Mutating an antibody Fv against the GTE10 NET domain

The target is the NET domain of the Arabidopsis thaliana transcription factor GTE10: KLRVEPAKLVMTDGEKKKLGQDLMALEEDFPQKIADLLREQSGSDGQSGEGEIEIDIEALSDEILFMVRKLLDDYLREKKKSM

The starting Fv, with each chain numbered sequentially as shown: VH: QVQLVQSGAEVKKPGASVKVSCKASGYTFTDYSMHWVRQAPGQGLEWVGWIYPELGVPFYAQKFRGRVTMTRDTSISTAYMELSRLRSDDTAVYYCARESFSGGIYSFDYWGRGTLVTVSS VL: QAVLTQPPSVSGAPGQRVTISCTGSSSNIRASSDFHWYQQLPGTAPKLLIYGNNKRPSGVPDRFSGSKSGTSASLAITGLQAEDEADYYCQSYDFYPPSNVFGGGTQLTVL

This is the structural model for those sequences.
Amino acid sequence: KLRVEPAKLVMTDGEKKKLGQDLMALEEDFPQKIADLLREQSGSDGQSGEGEIEIDIEALSDEILFMVRKLLDDYLREKKKSM
Amino acid sequence: QVQLVQSGAEVKKPGASVKVSCKASGYTFTDYSMHWVRQAPGQGLEWVGWIYPELGVPFYAQKFRGRVTMTRDTSISTAYMELSRLRSDDTAVYYCARESFSGGIYSFDYWGRGTLVTVSS
Amino acid sequence: QAVLTQPPSVSGAPGQRVTISCTGSSSNIRASSDFHWYQQLPGTAPKLLIYGNNKRPSGVPDRFSGSKSGTSASLAITGLQAEDEADYYCQSYDFYPPSNVFGGGTQLTVL
């Protein structure tokens, strides 16, 4: 019988706050895949070639928030290796 | 060396469930998403979903929502996929595949050998 | 309707060049999406062949190359060898709904 850790399905308010802080810290190096995901979920117009992304963390589903958290973790991990 | 070792072949009856395991070695298990991809006999590849092992959060293809559960045990670097209410058209080889992120690019860089699940009455 | 469409089969003689197309639906695939290619030899698991449209992992010969135009991709194989006889799958990311998608696969026959 295999031991299995429970799946995490809800992002807490603390986790959302941390996610928001980490996203704000990326100003110059905002990863394209995160930007694309957020634009798709926020309804950003197709003229957003100007590069601004407006994020309302409270409006996003927990599924999307965890996806963003994972993508951000990947980016930050790779950035540390290249430093 | 990165290695993904999957559990052995399974034969099931319609209506049953199956749980396939994928044990990872040669890398930090929690740093990489694990994906599941299936291939019915003579057919192409079909993505089933993935799990982010650091947090234990799964993401499922719409077709499988409600029938699939993806979990992991980080203490033994193992991912699991369980598919319930099996039908004959669930007969397939089920692969686990690691998703790597390098230079801003995701790809499935290492695959398990596959687990044949046969559903027959 | 298929999100990524590949021809069911292609063929070529040894030493020749073949290409395999992967046509993405613009409703699902963004111009910024990357394409990846996997080779599946008979009886084996898929193996990463090309990632990020045109990059080769270590160990993949330079006679395999990839390219992208808009929401479509192409795999080229030059100097075709008998060992290249396999199924080839393109893969990308669908944005509606968010998911990974594979093309239907292309069976390459070396004549």

All structures here are computed rather than measured, so every effect on binding drawn from them is a prediction too.

1. How is binding affected by VL Y93F, which removes the hydroxyl from a CDR-L3 tyrosine that only grazes target K33 and M67? Positively, the prediction says, and this design replaces the starting Fv as the incumbent, the best so far. The phenylalanine packs against target K33, while nearby VL F95 gains packing with target L37 and a backbone hydrogen bond to target Q41. A less polar ring may sit more comfortably along the hydrocarbon stem of the lysine, letting the loop settle against the target.

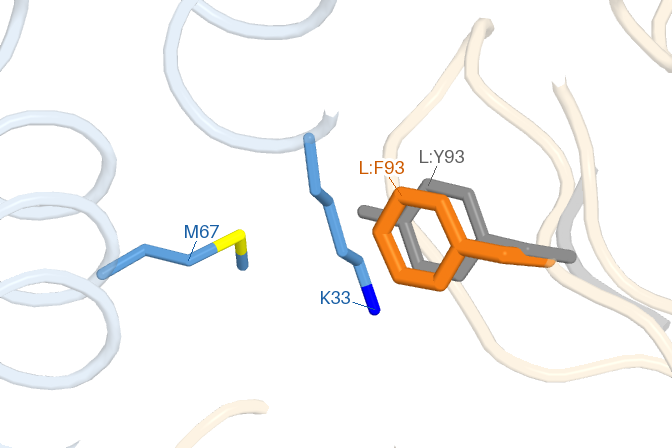
VL Y93F beside target K33 and M67, with the old side chain in gray, the new one in orange and target residues in blue. In every panel, a dashed line is a polar contact in that particular model; the text goes by what most predictions agree on, which may be fewer bonds.

2. VL Y96, also in CDR-L3, lightly brushes target E40. How should the VL Y96T design rank against the incumbent? Level with it in predicted binding, so the mutation is not kept. The threonine rests against target E40, and the VH framework gains contacts near the target's N-terminus. Meanwhile VH S33 loses its hydrogen bond to target K70, and VH W50 and F59 lose packing with target M67 and F66, respectively. The gains and losses may simply cancel.

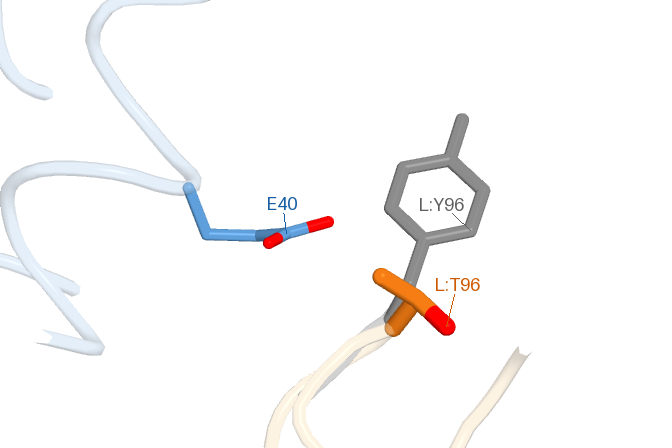
VL Y96T with target E40.

3. VH P58 in CDR-H2 lies against target A7. In CDR-H3, VH S100 has no lasting contact with the target, and VH F101 covers target D74, Y75 and E78. Put plainly, do VH P58A, S100R and F101Y together help or harm binding? They are predicted to help, and all three enter the incumbent. The alanine just reaches target L9, the arginine finds no steady partner, and the tyrosine covers the same patch as the phenylalanine did. These contacts do not explain the gain, and no single mutation can be credited.

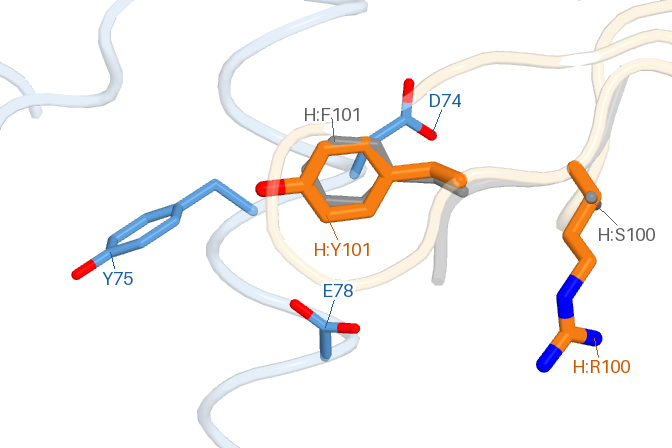
VH F101Y and S100R with target D74, Y75 and E78.

4. The ring of VH F59 in CDR-H2 lies across target E63, F66 and M67. Is VH F59I expected to increase affinity? No, a large decrease is expected, and the incumbent stands. The Fv can no longer be placed on the target with confidence, so there are no reliable new contacts to describe. A shorter side chain that branches close to the backbone is probably a poor substitute for a broad ring on this largely hydrophobic stretch of helix.

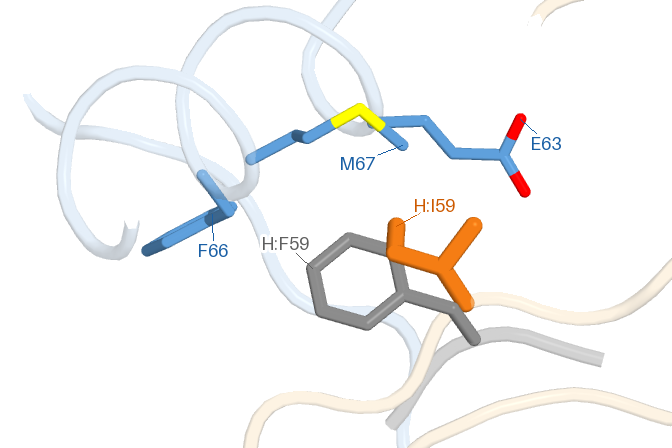
VH F59I with target E63, F66 and M67.

5. Is VL D34Y, at a CDR-L1 position with no stable target contact, likely to improve, impair or maintain binding? It likely maintains it, according to the model, and the incumbent keeps its aspartate. The tyrosine does not engage the target either. Elsewhere, VL R30 adds packing with target E40, and VH K19 comes near the like charge of target R3. Extra aromatic surface seems to offer little when it has nothing to lie against.

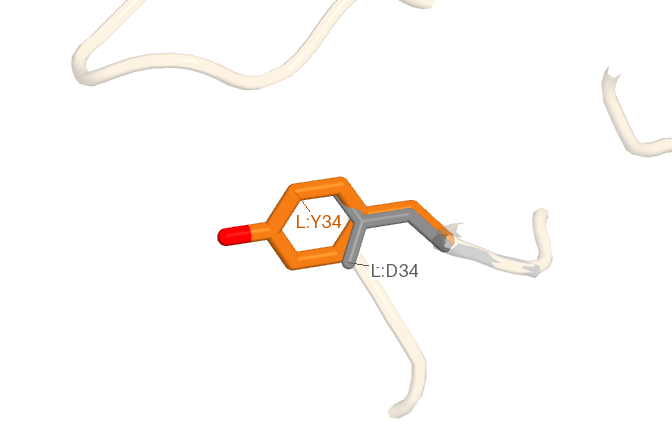
VL D34Y, with no target residue near enough to be drawn.

6. VH D31 in CDR-H1 holds target R77 through a salt bridge, packing and a backbone hydrogen bond. VH Y106 in CDR-H3 nestles against target K33, L71 and D74 and hydrogen-bonds to that aspartate. How do VH D31E and Y106N together affect binding? Negatively, in the prediction, and neither is kept. The glutamate retains the packing and backbone bond but loses the salt bridge. The asparagine retains the bond to target D74 but loses the ring's packing. Either loss could be responsible, and new VH contacts with target P6 and A7 apparently fail to compensate.

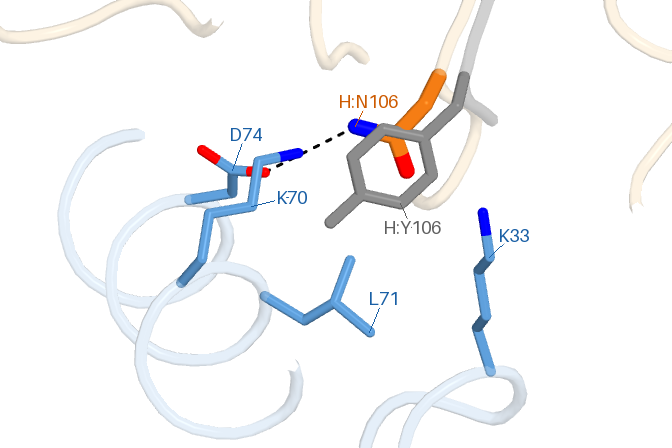
VH Y106N with target K33, K70, L71 and D74.

7. VH G103 in CDR-H3 uses its backbone to hydrogen-bond to target E78. Where should the VH G103V design rank against the incumbent? Slightly below it in predicted binding, so glycine stays. Valine preserves the backbone bond but adds no contact of its own, and VL F95 loses its packing with target L37. A branched residue may mildly strain a loop that benefits from the flexibility of glycine.

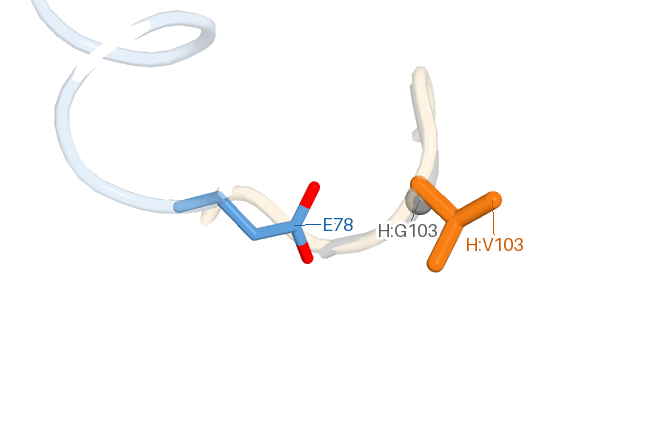
VH G103V with target E78.

8. In plain terms, does VH F59L, which puts leucine in place of the ring spanning target E63, F66 and M67, help or harm? It slightly harms predicted binding and is set aside. The leucine holds on to target M67 alone, while VL F93 also picks up that methionine and VL R30 packs against target E40. Leucine branches at the same carbon as phenylalanine, which may be why it is tolerated far better than isoleucine. Even so, the full ring seems to cover this patch best.

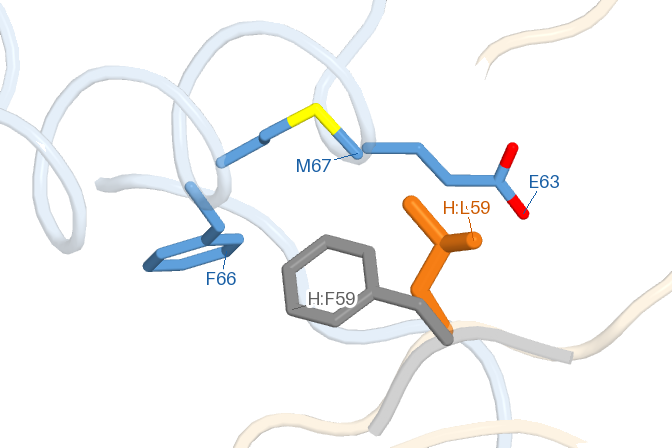
VH F59L with target E63, F66 and M67.

9. VH E54 in CDR-H2 has no regular partner on the target, while VL Y96, in the current incumbent, both packs against and hydrogen-bonds to target E40. Are VH E54K and VL Y96T together expected to raise affinity? Yes, a slight increase is expected, and this design becomes the incumbent. The lysine forms a salt bridge with target D73, and the threonine keeps the packing with target E40 without the hydrogen bond. Reversing a negative charge near an acidic target residue is a plausible source of the gain, since VL Y96T alone makes little difference in design 2. That comparison uses an earlier incumbent, however, so the lysine's effect is not isolated.

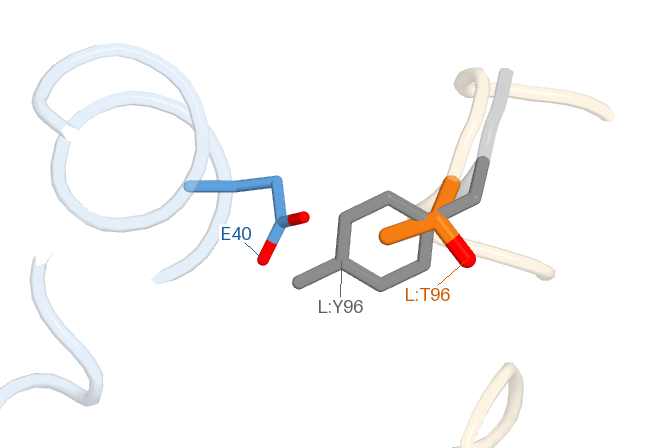
VL Y96T beside target E40.

10. VH G56 in CDR-H2 skims target A7 and K8, VL R30 in CDR-L1 forms a salt bridge with target E40, and VL T96 leans on the same glutamate. How is binding affected by combining VH G56D, VL R30K and the reversion VL T96Y? Negatively, as modeled, and the incumbent is unchanged. The aspartate only grazes target L9, the lysine keeps the salt bridge, and the tyrosine makes glancing contact with target E40 and Q41. Among other shifts, VL S32 loses packing with target Q32 and VH S33 gains a hydrogen bond to target K70. Replacing the glycine may disturb CDR-H2, but the cost cannot be assigned to any one mutation.

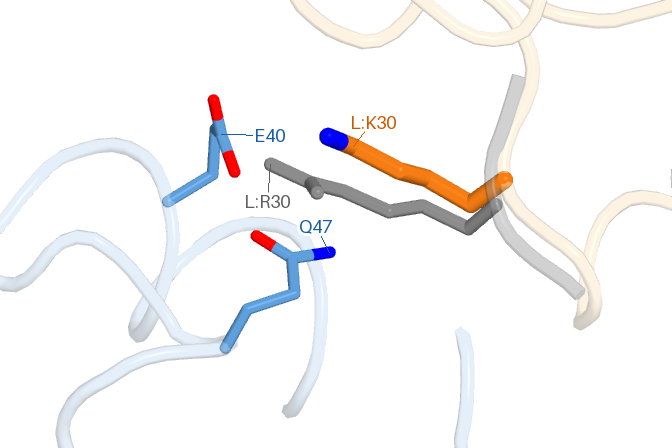
VL R30K with target E40 and Q47.

11. VH Y101 lies on target D74, Y75 and E78, and VH Y106 sits against target K33, L71 and D74, with a hydrogen bond to the last. Would VH Y101K with Y106W improve, impair or maintain binding? It is predicted to impair binding severely, and both tyrosines stay. The model finds no trustworthy placement for this Fv, so its contacts cannot be interpreted. Lysine gives up a flat packing surface and tryptophan may be too bulky for its site, and either or both could unseat CDR-H3.

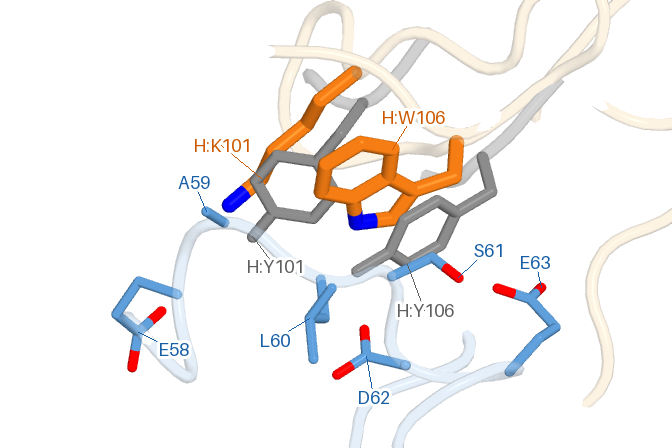
VH Y106W and Y101K, with the old binder overlaid on the new pose and target E58, A59, L60, S61, D62 and E63 drawn.

12. VL P98 in CDR-L3 rests on target L37 and M67. How should the VL P98I design rank against the incumbent? About level in computed binding, and proline is retained. Isoleucine meets the same hydrophobic residues, which suggests that either nonpolar side chain can serve. The VH framework gains contacts with target R3, but VH F59, VL S32 and VL F95 lose packing with target F66, Q32 and L37, respectively.

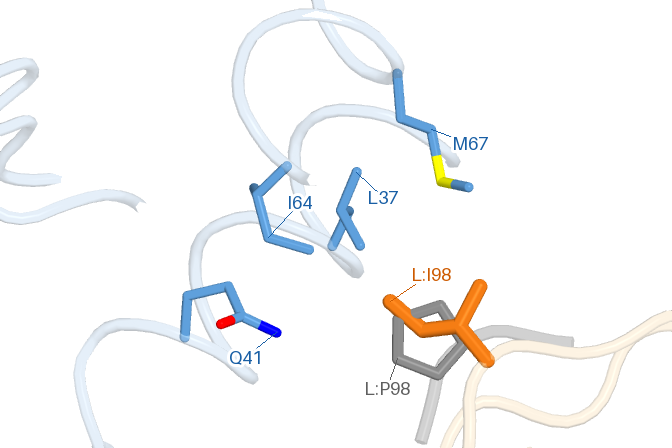
VL P98I with target L37, Q41, I64 and M67.

13. VH Y101F returns the ring lying on target D74, Y75 and E78 to its original phenylalanine. Does that help or harm? Neither, really, in the prediction, so the incumbent keeps tyrosine. Phenylalanine covers the same patch, while VH V57 and Y60 add contacts with the target's N-terminal segment. The hydroxyl appears dispensable, which hints that the gain in design 3 owes more to VH P58A, S100R or both.

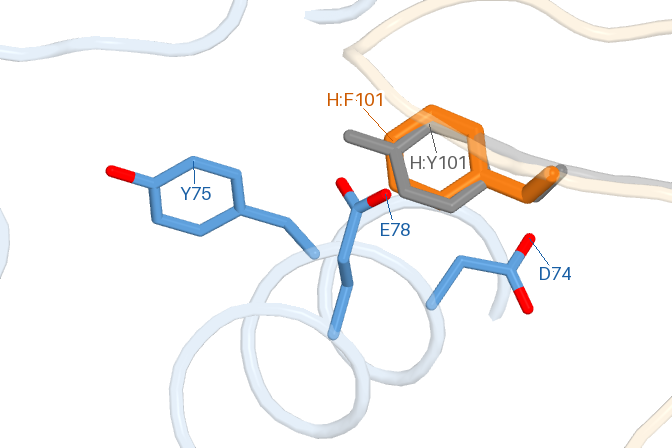
VH Y101F with target D74, Y75 and E78.

14. Is affinity expected to rise when VH Y101F, over target D74, Y75 and E78, is paired with VL R30G, which removes the arginine that bridges to target E40? No, little change is expected, and neither mutation is adopted. The ring packs as before, while the glycine makes no lasting contact. VL S32 loses its hold on target Q32 and D36, and VH L55 slips off target F66. In exchange, VL D34 forms a salt bridge with target K33 and VL T96 hydrogen-bonds to target E40. The arginine's salt bridge thus looks replaceable, perhaps because these other polar contacts compensate.

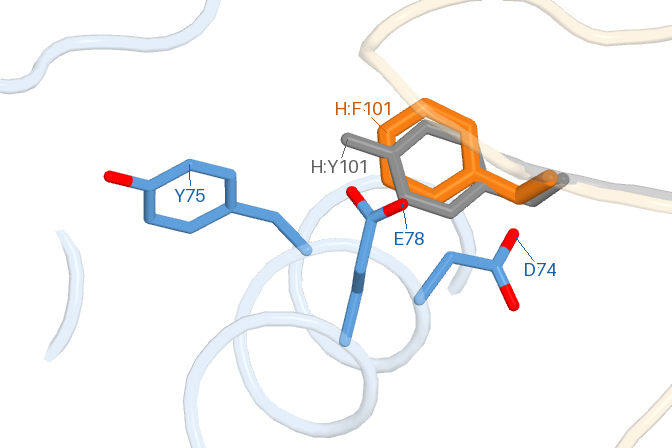
VH Y101F beside target D74, Y75 and E78.

15. VH V57 in CDR-H2 packs against target K8 and F66. Is VH V57I likely to improve, impair or maintain binding? It likely maintains predicted binding, and valine stays. The isoleucine keeps target F66 and trades target K8 for L9, while VH L55 loses its own contact with target F66. The extra carbon seems to redistribute the packing without adding to it.

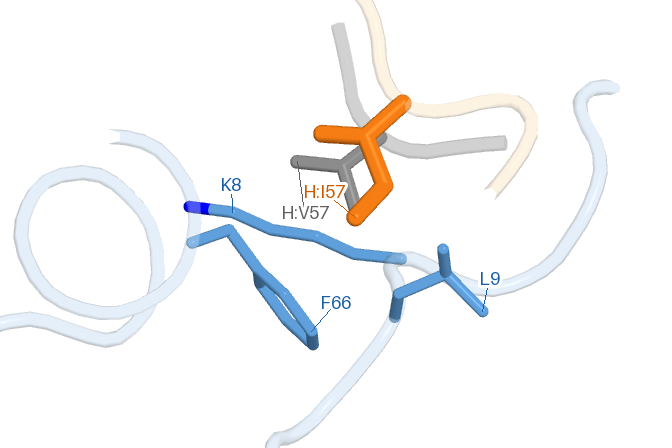
VH V57I with target K8, L9 and F66.

16. VH Y52 in CDR-H2 lies against target K70 and D73 and hydrogen-bonds to the latter. How does VH Y52D affect binding? Negatively, by the prediction, and it is not kept. The aspartate touches only target K70. VH K54 loses its salt bridge to target D73, and VH D31 loses its packing and backbone bond with target R77, although VH L55 gains packing with target R69 and K70. Removing the ring and placing a negative charge near target D73 probably both contribute.

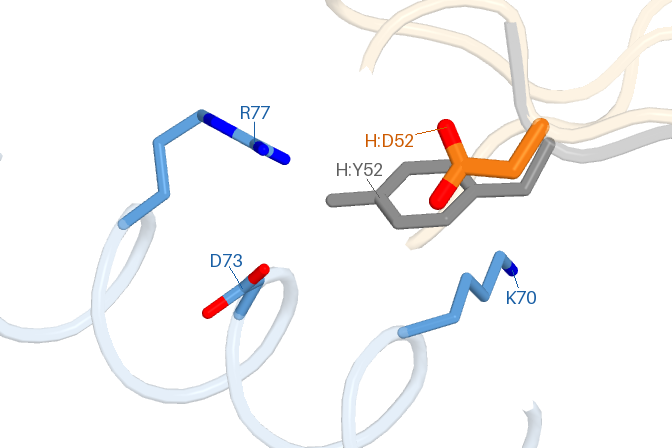
VH Y52D with target K70, D73 and R77.

The best design overall is design 9, which carries VH E54K, P58A, S100R and F101Y together with VL Y93F and Y96T. Its predicted binding is far better than that of the starting Fv, and its interface is modeled with moderate confidence.

Its sequence is: VH: QVQLVQSGAEVKKPGASVKVSCKASGYTFTDYSMHWVRQAPGQGLEWVGWIYPKLGVAFYAQKFRGRVTMTRDTSISTAYMELSRLRSDDTAVYYCARERYSGGIYSFDYWGRGTLVTVSS VL: QAVLTQPPSVSGAPGQRVTISCTGSSSNIRASSDFHWYQQLPGTAPKLLIYGNNKRPSGVPDRFSGSKSGTSASLAITGLQAEDEADYYCQSFDFTPPSNVFGGGTQLTVL

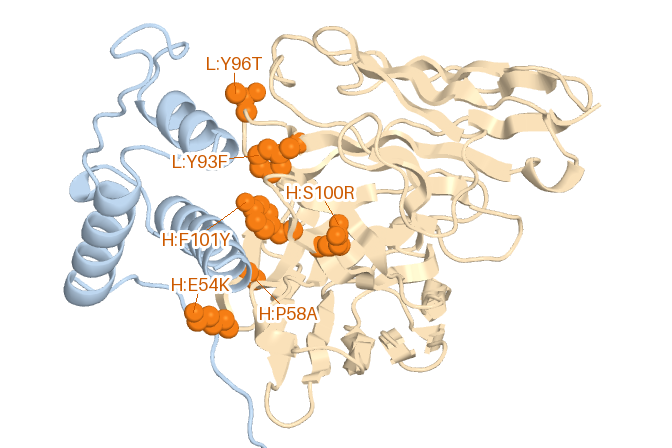
The whole final complex, with the target in pale blue, the binder in pale orange and the side chains that differ from the start as orange spheres.

The predictions favor a binder that lays aromatic rings across the target's helices. Phenylalanine is preferred at VH 59, over target E63, F66 and M67, and tyrosine at VH 52, against target K70 and D73. Either ring serves at VH 101, over target D74, Y75 and E78, whereas VL 93 does better with phenylalanine beside target K33. Tyrosine also looks worth keeping at VH 106, although it is only ever changed alongside another residue. Around these rings, the favored design pairs VH K54 with target D73, VH D31 with target R77 and VH E99 with target K70, though none of these salt bridges is tested alone.

There is latitude at VL 30, 34 and 96, and isoleucine is tolerated at the nonpolar contacts VH 57 and VL 98. The predictions argue most clearly against isoleucine at VH 59, aspartate at VH 52 near the target's acidic D73, and the pairing of VH Y101K with Y106W. More mildly, they favor keeping glycine at VH 103, where the backbone makes the contact.